Client: The target is a DUF1801 domain-containing protein from Stenotrophomonas: MTAPVDFTAKCFGANLRLTRDSDSSWRISLYTFVGKNKTLRNIAFACTHPGKVPRVVPPDADADTPAALWLGSAAFDLPDTLAPKIQAFLAEHAKGGAA

The starting nanobody, numbered sequentially along its chain, is: EVQLVESGGGVVQPGGSLRLSCAASGFTFRNYSMSWVRQAPGKGPEWVSSIFVHFGFTTYADSVKGRFTISRDNSKNTLYLQMNSLRPEDTALYYCARDPPDSESVDEGFDFDHSSQGTLVTVSS

Predicted complex (target, then binder):
């Protein structure tokens, strides 16, 4: 069991949080804040089973698709500038997981 | 060059409707979350509505929920605001704004990097 780690960034105007939990599962939240009280609103959430590592899929210019982050059955488009940062984060922290 | 050009403002009676448009150029429109902001005379800017890249997710200020609808047409690089059941307090300069695609800092709000000049909406009898 390892300590939780997370990565946060702006992702096409939303806030992205990617977390590895202590059971080596991964989860992603996309969220925003609404109104003067800045109430958190979730846009989307997904997670992996323990031991499954999210992956960054590169953009495909022929299909006109941006890079994406895949967790389980969910995919989340990424800006070109964010995709390599997430890839580096996964490379750093996925090696230290439960496997 | 990033450009945002809005249209559709005017004078309308209470209970009326208007549709604002915001034509975008100089960037890949589908890759940006977009917002409408308004500024009433003598007041500061007030966020109205946003539409996000992911899943077409939309958010609204409480003051406009159920009356306003944000939408976009990525094939036309155009953002829309359908305003129904207009009230005198909706009178304001309305402008569209673009969020930056990423940032190293997580913030709790929007940090628009470009905005249009605005179109005046006046709701009066």

Consultant: All structures and outcomes here are a model's predictions, plausible but unconfirmed by measurement.

Client: I'm worried the first step, Val53Tyr with Asp99Gln, might wreck binding. Should I be?

Consultant: Yes, binding is predicted to worsen. In the starting design, our baseline, binder Val53 rests on target Phe12 and binder Asp99 on target Gly13. Larger side chains may crowd that loop, but the variant has no reliable pose to check.

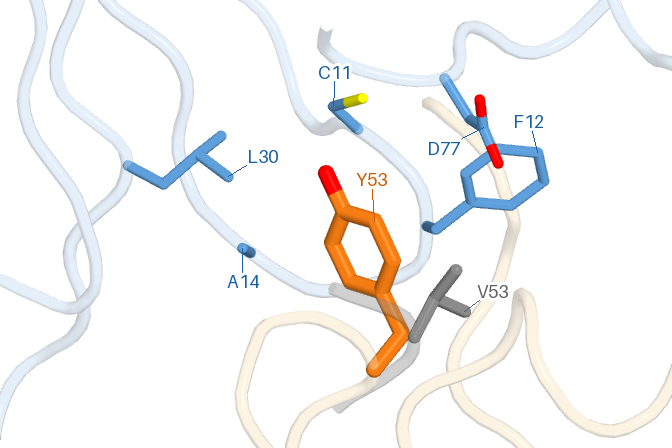
Val53Tyr, with the old side chain gray, the new one orange, and target residues including Phe12 and Leu30 blue. Each close-up shows one of several predicted models, with close polar atoms joined by dashes; the text goes by what most predictions agree on, which may be fewer bonds.

Client: Where does Phe55Leu with Val106Ile stand relative to the baseline?

Consultant: Behind it in predicted binding. The binder's Phe55 lies against target Ala44 and Phe76, and its Val106 against target Thr8 and Ala9. Both mutations stay hydrophobic, so shape may matter, though the new contacts are uncertain.

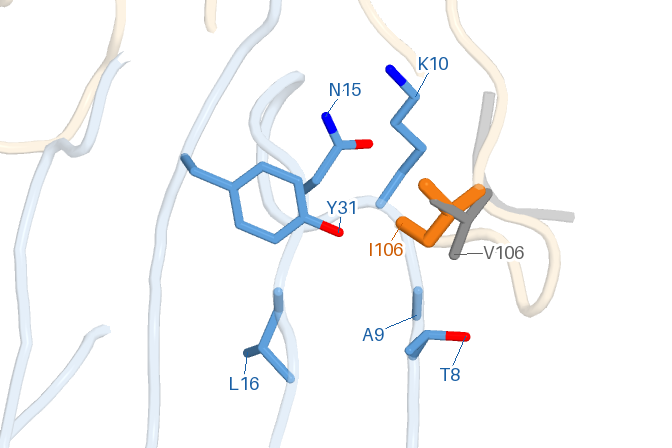
Val106Ile beside target Thr8, Ala9 and Asn15.

Client: Is the variant with His54Arg and Thr59Tyr worse at binding than the baseline?

Consultant: Yes, it's predicted to be worse. Binder His54 touches target Phe12 and Leu30 and hydrogen-bonds to the target's Asp77 backbone, while binder Thr59 meets target Val34. A long cation and a bulky ring may not fit these places, and the variant can't be positioned with confidence.

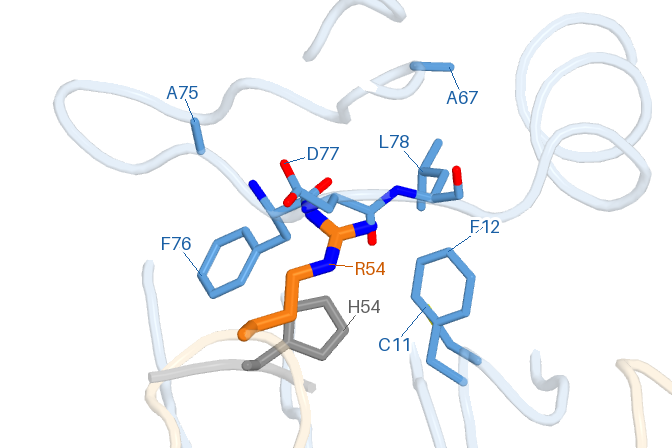
His54Arg laid onto the earlier design's pose, near target Phe12, Phe76 and Asp77.

Client: If Asn31Glu and Phe55Val were adopted, would they be worth keeping?

Consultant: No, modelled binding declines. Binder Asn31 sits on target Phe12, so glutamate would bring charge beside a nonpolar ring. Valine may fall short of target Ala44 and Phe76, which binder Phe55 reaches. Without a dependable structure, either explanation is a guess.

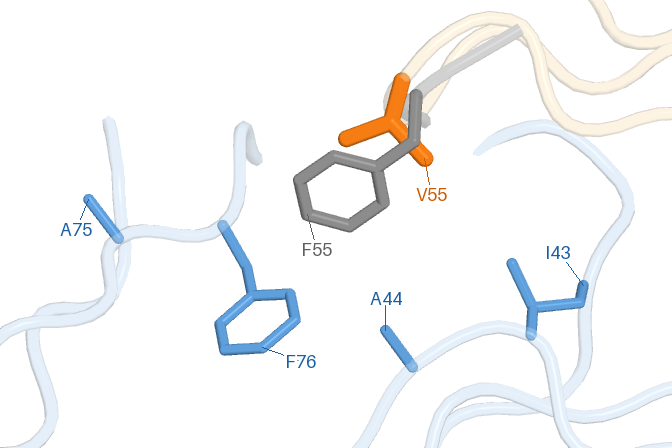
Phe55Val beside target Ile43, Ala44 and Phe76.

Client: Does Thr59Arg with Pro101Gly tend to improve or spoil binding?

Consultant: It's expected to spoil it, and the new arrangement is unresolved. Binder Thr59 touches target Val34, an unpromising partner for a charge. Binder Pro101 shares a backbone hydrogen bond with target Phe12. Glycine could make that bond too, but may leave the loop too flexible.

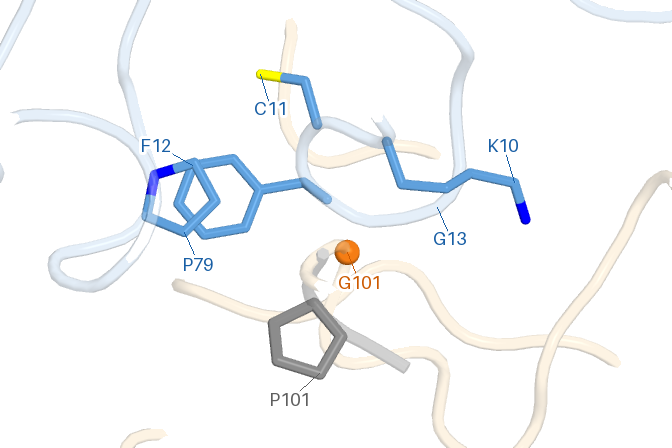
Pro101Gly near target Lys10, Phe12 and Pro79.

Client: Would Ser33His with Glu108Leu hurt how this binder sticks?

Consultant: Yes, it's predicted to hurt. The binder's small Ser33 hydrogen-bonds to the backbone of target Phe12, where histidine may lack room. Binder Glu108 leans on target Phe33. No trustworthy pose emerges, so I can't divide the blame.

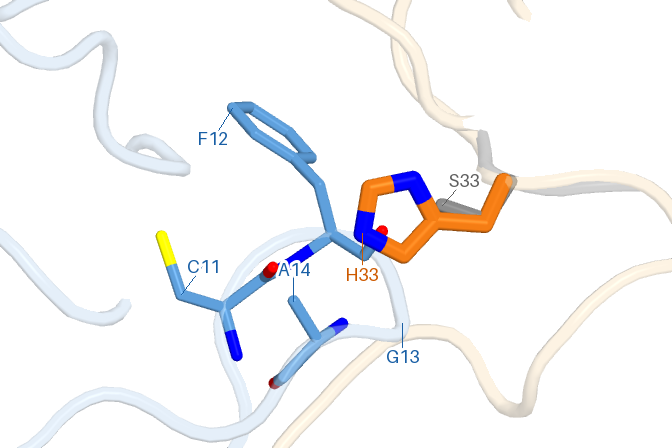
Ser33His overlaid on the earlier design's pose, by target Phe12 and Gly13.

Client: Should I worry about Phe55Ile with Glu104Asp?

Consultant: Yes, binding is predicted to weaken, with the geometry left uncertain. Isoleucine removes the ring lying on target Ala44 and Phe76, and aspartate shortens the side chain that forms a salt bridge with target Lys85. Every aliphatic replacement for binder Phe55 so far falls behind, though always alongside another mutation.

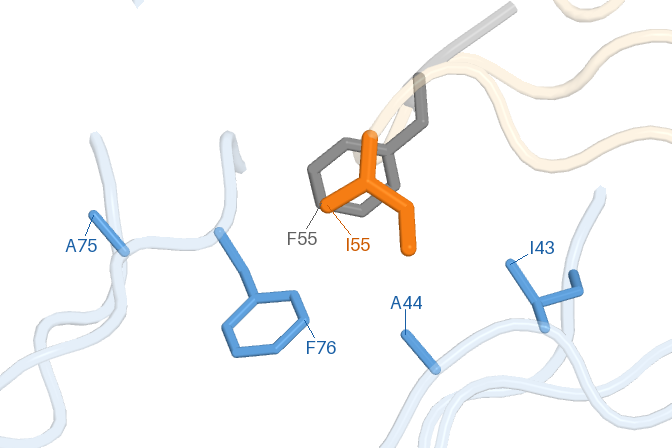
Phe55Ile next to target Ile43, Ala44 and Phe76.

Client: Where does Ser105Glu stand against the baseline?

Consultant: Ahead in predicted binding, so it becomes the baseline. Binder Ser105 has no steady target contact, and glutamate only grazes target Lys10. Elsewhere, the backbone of binder Asp107 gains a hydrogen bond to target Asn15. The benefit may come from a better-seated loop or mild attraction to the lysine, since direct contact explains little.

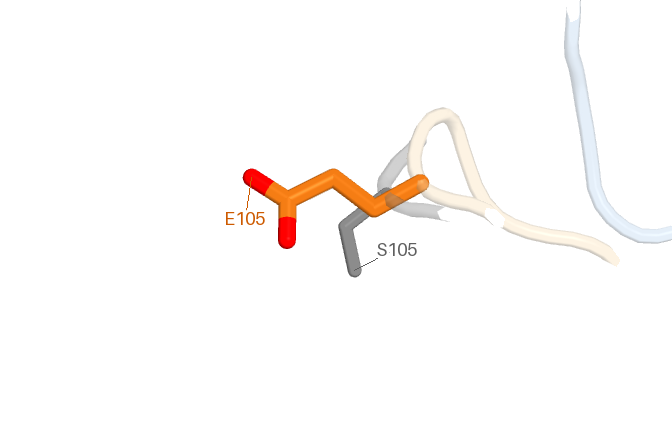
Ser105Glu, with no target residue close enough to be drawn.

Client: Is Asp102Asn worse at binding than this new baseline?

Consultant: Yes, worse in the predictions. Both side chains touch target Pro79 and hydrogen-bond to target Thr81, but only aspartate also bonds to the backbone of target Leu82, in a helix. The neutral amide gives up that bond for nothing in return, which probably explains the drop.

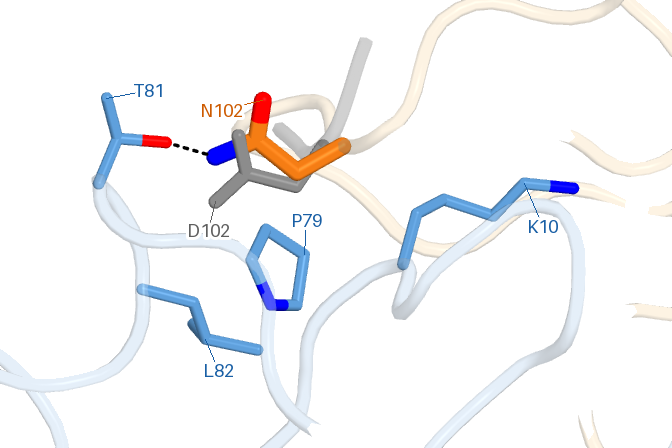
Asp102Asn beside target Pro79, Thr81 and Leu82.

Client: Would Arg30Lys with Phe52Val be worth keeping?

Consultant: No, computed binding declines sharply, and no convincing pose remains. Binder Arg30 lies against target Asp64 and hydrogen-bonds to its backbone. Binder Phe52 spans the target's Gly13, Ala14, Thr32 and Ile43. Valine probably leaves a hollow there, although lysine could contribute to the loss.

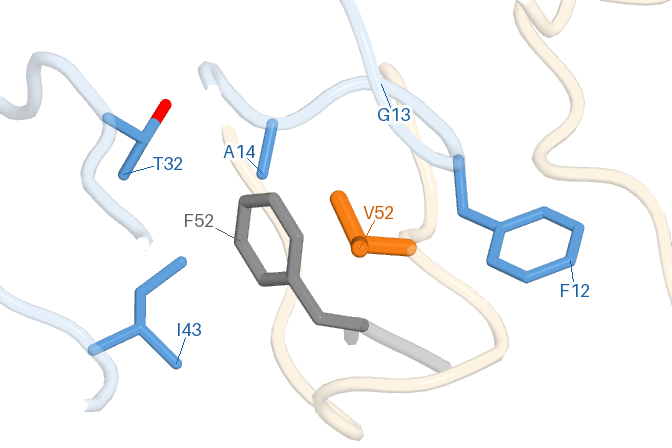
Phe52Val among target Gly13, Ala14, Thr32 and Ile43.

Client: Does Phe57Val tend to improve binding or spoil it?

Consultant: It's predicted to spoil it badly. Binder Phe57 presses against target Ile43, and with valine the binder can't be placed reliably. This mutation comes alone, so the loss belongs to this position. Presumably a short hydrophobic side chain can't match the ring's reach.

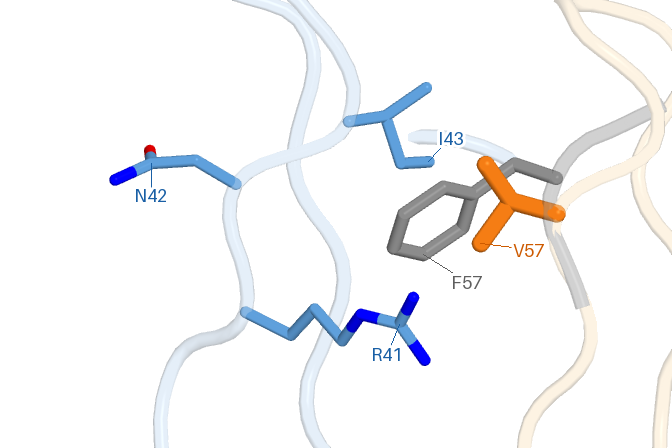
Phe57Val beside target Arg41, Asn42 and Ile43.

Client: Would Arg30His with Asp102Leu hurt binding?

Consultant: Yes, it's predicted to hurt a great deal. Histidine may not reach target Asp64 as arginine does, and leucine's side chain can't reproduce aspartate's hydrogen bonds to target Thr81 and Leu82. The modelled complex is too uncertain to show which matters more.

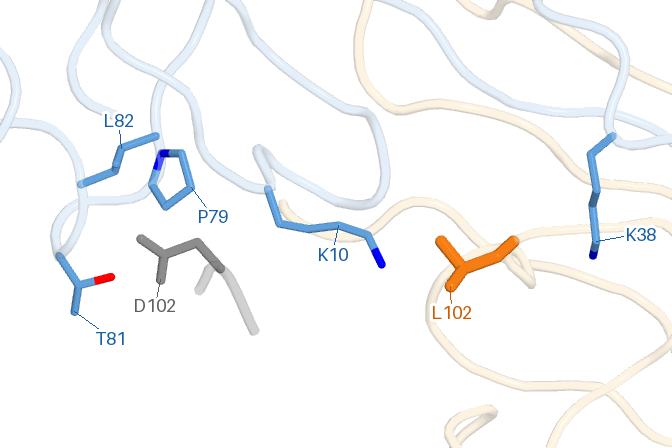
Asp102Leu laid onto the earlier design's pose, near target Pro79, Thr81 and Leu82.

Client: I'm worried His54Tyr might wreck binding. Should I be?

Consultant: No, it seems to leave predicted binding alone, and the baseline keeps histidine. On the target, tyrosine retains Phe12, Leu30 and the hydrogen bond to the Asp77 backbone, while trading Phe76 for Cys11 and Ala14. Binder Phe55 also picks up target Ile43. Either polar ring appears to suit this site.

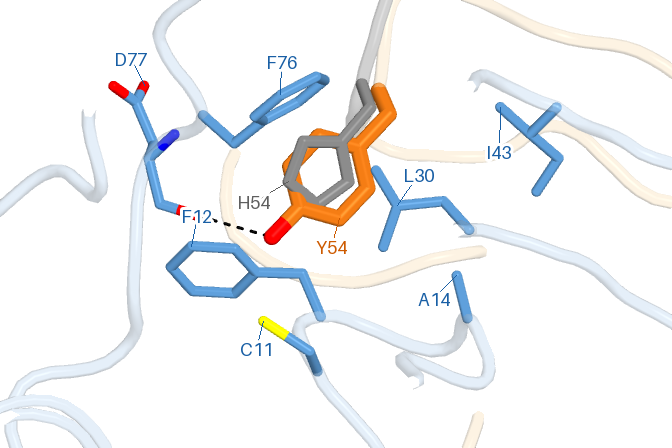
His54Tyr among target Phe12, Leu30, Phe76 and Asp77.

Client: Where does Phe52Trp with Asp102Arg stand?

Consultant: Far behind the baseline in modelled binding, with no credible pose. Tryptophan may overfill the space binder Phe52 occupies between target Gly13, Ala14, Thr32 and Ile43. Arginine reverses the charge of a side chain that bonds to target Thr81 and Leu82. Either could be responsible.

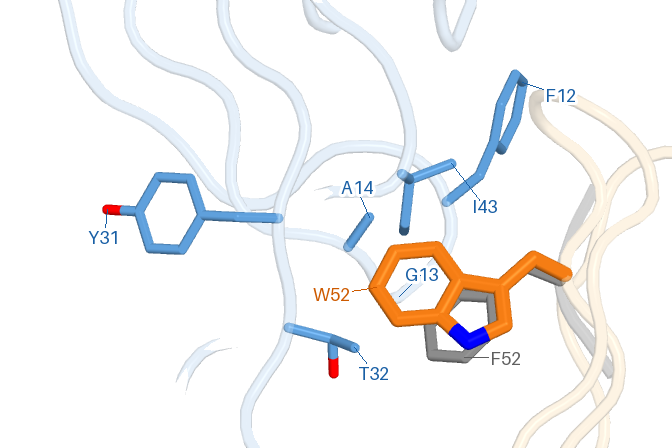
Phe52Trp overlaid on the earlier design's pose, among target Gly13, Ala14, Thr32 and Ile43.

Client: Is Phe57Glu worse at binding than the baseline?

Consultant: Yes, it's predicted to be far worse. A carboxylate replaces the ring covering target Ile43, and its placement is unclear. Valine also fares badly here, so losing the broad hydrophobic surface is a likelier common cause than charge.

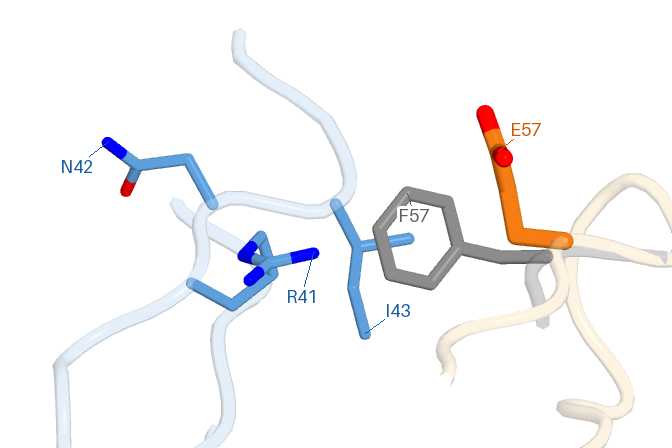
Phe57Glu next to target Arg41, Asn42 and Ile43.

Client: If Ser33Thr and Asp102Tyr were adopted, would they be worth keeping?

Consultant: Yes, predicted binding improves, and both join the baseline. Threonine keeps serine's hydrogen bond to the target's Phe12 backbone. Tyrosine gives up aspartate's hydrogen bonds but spreads across target Pro79, Thr81, Leu82 and Lys85, and binder Ser103 gains contact with target Lys10.

Meanwhile, binder Arg30 loses its bond to the backbone of target Asp64, binder His54 its contact with target Phe76, and binder Glu104 its salt bridge with target Lys85. The ring's broad packing plausibly outweighs all that, but this step doesn't separate it from the threonine.

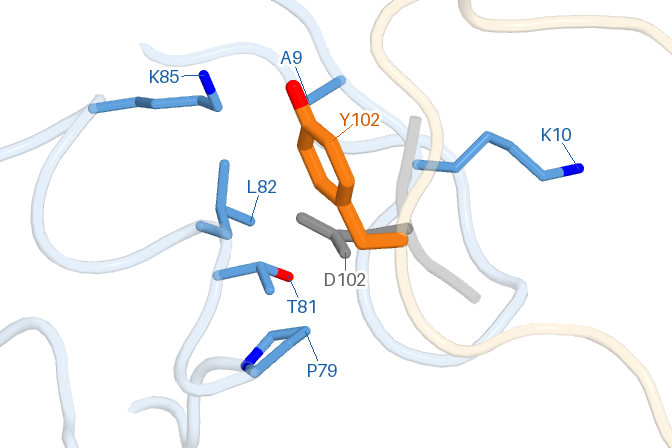
Asp102Tyr beside target Pro79, Thr81, Leu82 and Lys85.

Client: Does Asn31Tyr with Asp107Ser tend to improve or spoil binding?

Consultant: It's expected to improve it, and both are carried forward. Binder Tyr31 keeps the contact with target Phe12 and extends to target Pro66. Binder Ser107 swaps a salt bridge with target Lys10 for a hydrogen bond, while its backbone still bonds to target Asn15. Binder Phe55 gains target Ile43. The added packing may be what helps, though neither mutation appears alone.

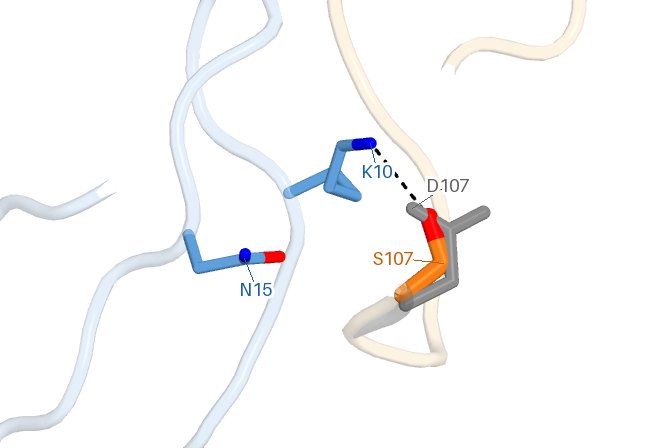
Asp107Ser with target Lys10 and Asn15.

Client: Would Tyr102Asn with Phe110Pro hurt how the binder sticks?

Consultant: Yes, it's predicted to hurt. In this baseline, binder Tyr102 covers target Ala9, Thr81, Leu82 and Lys85, whereas asparagine just touches target Pro79 and bonds to target Thr81. Binder position 110 goes from brushing target Gly13 to brushing target Phe33.

Binder Asp99 and Glu104 gain salt bridges with target Lys10 and Lys85, respectively, but binder Phe55, Pro101 and Ser107 lose their respective links to target Ile43, Pro79 and Lys10. The salt bridges seem not to repay the lost packing, and proline may also reshape the loop.

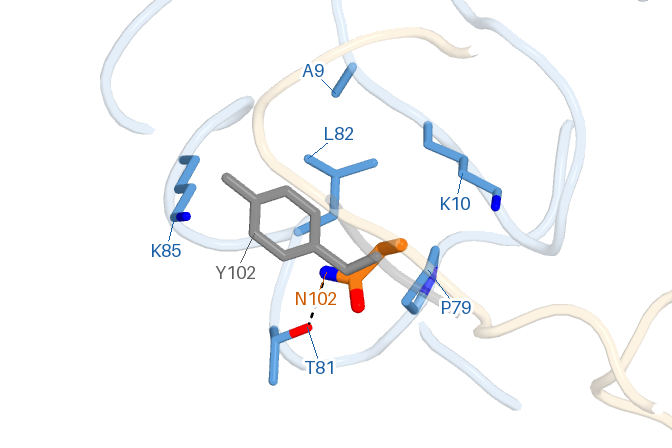
Tyr102Asn near target Ala9, Pro79, Thr81 and Lys85.

Client: Should I worry about Tyr31Gly with His54Phe?

Consultant: Yes, binding is predicted to worsen, so the baseline stands. Glycine loses target Pro66 and scarcely reaches target Phe12. Phenylalanine keeps histidine's packing and adds target Ala14, but can't hydrogen-bond to the target's Asp77 backbone. Binder Phe55 also loses target Ile43. The missing ring and the missing bond are both plausible costs.

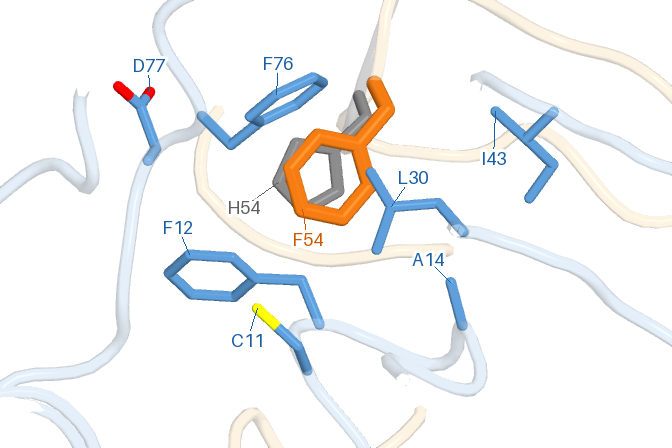
His54Phe among target Phe12, Leu30, Phe76 and Asp77.

Client: Which variant ranks highest overall?

Consultant: The one carrying Asn31Tyr, Ser33Thr, Asp102Tyr, Ser105Glu and Asp107Ser. Its predicted binding is far better than the start's, and its interface is modelled with confidence: EVQLVESGGGVVQPGGSLRLSCAASGFTFRYYTMSWVRQAPGKGPEWVSSIFVHFGFTTYADSVKGRFTISRDNSKNTLYLQMNSLRPEDTALYYCARDPPYSEEVSEGFDFDHSSQGTLVTVSS

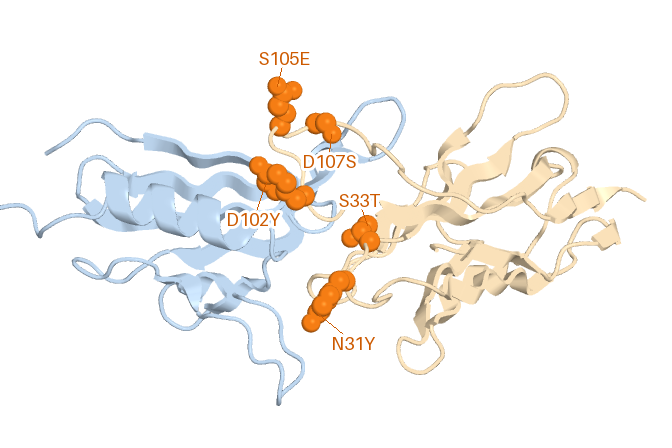
The whole final complex, with the target pale blue, the binder pale orange and side chains that differ from the start as orange spheres.

Client: What does this target want from a binder?

Consultant: The predictions favor aromatic rings on its nonpolar patches. The clearest case is binder Phe57 on target Ile43, where neither valine nor glutamate substitutes. Paired mutations suggest keeping the binder's Phe52 and Phe55 nearby, with tyrosine at binder position 31 over target Phe12 and Pro66, and at 102 against target Leu82 and Lys85.

They also favor hydrogen bonds to the target's backbone. That means a small hydroxyl side chain at binder position 33 for target Phe12, histidine or tyrosine at 54 for target Asp77, and a loop whose Pro101 and Ser103 pair backbone to backbone with target Phe12 and Lys10. Glutamate is preferred to serine at binder position 105, perhaps indirectly.

They argue against shrinking the interface rings, adding bulk around target Phe12 and Gly13 without room for it, and giving up a hydrogen bond with no packing in return.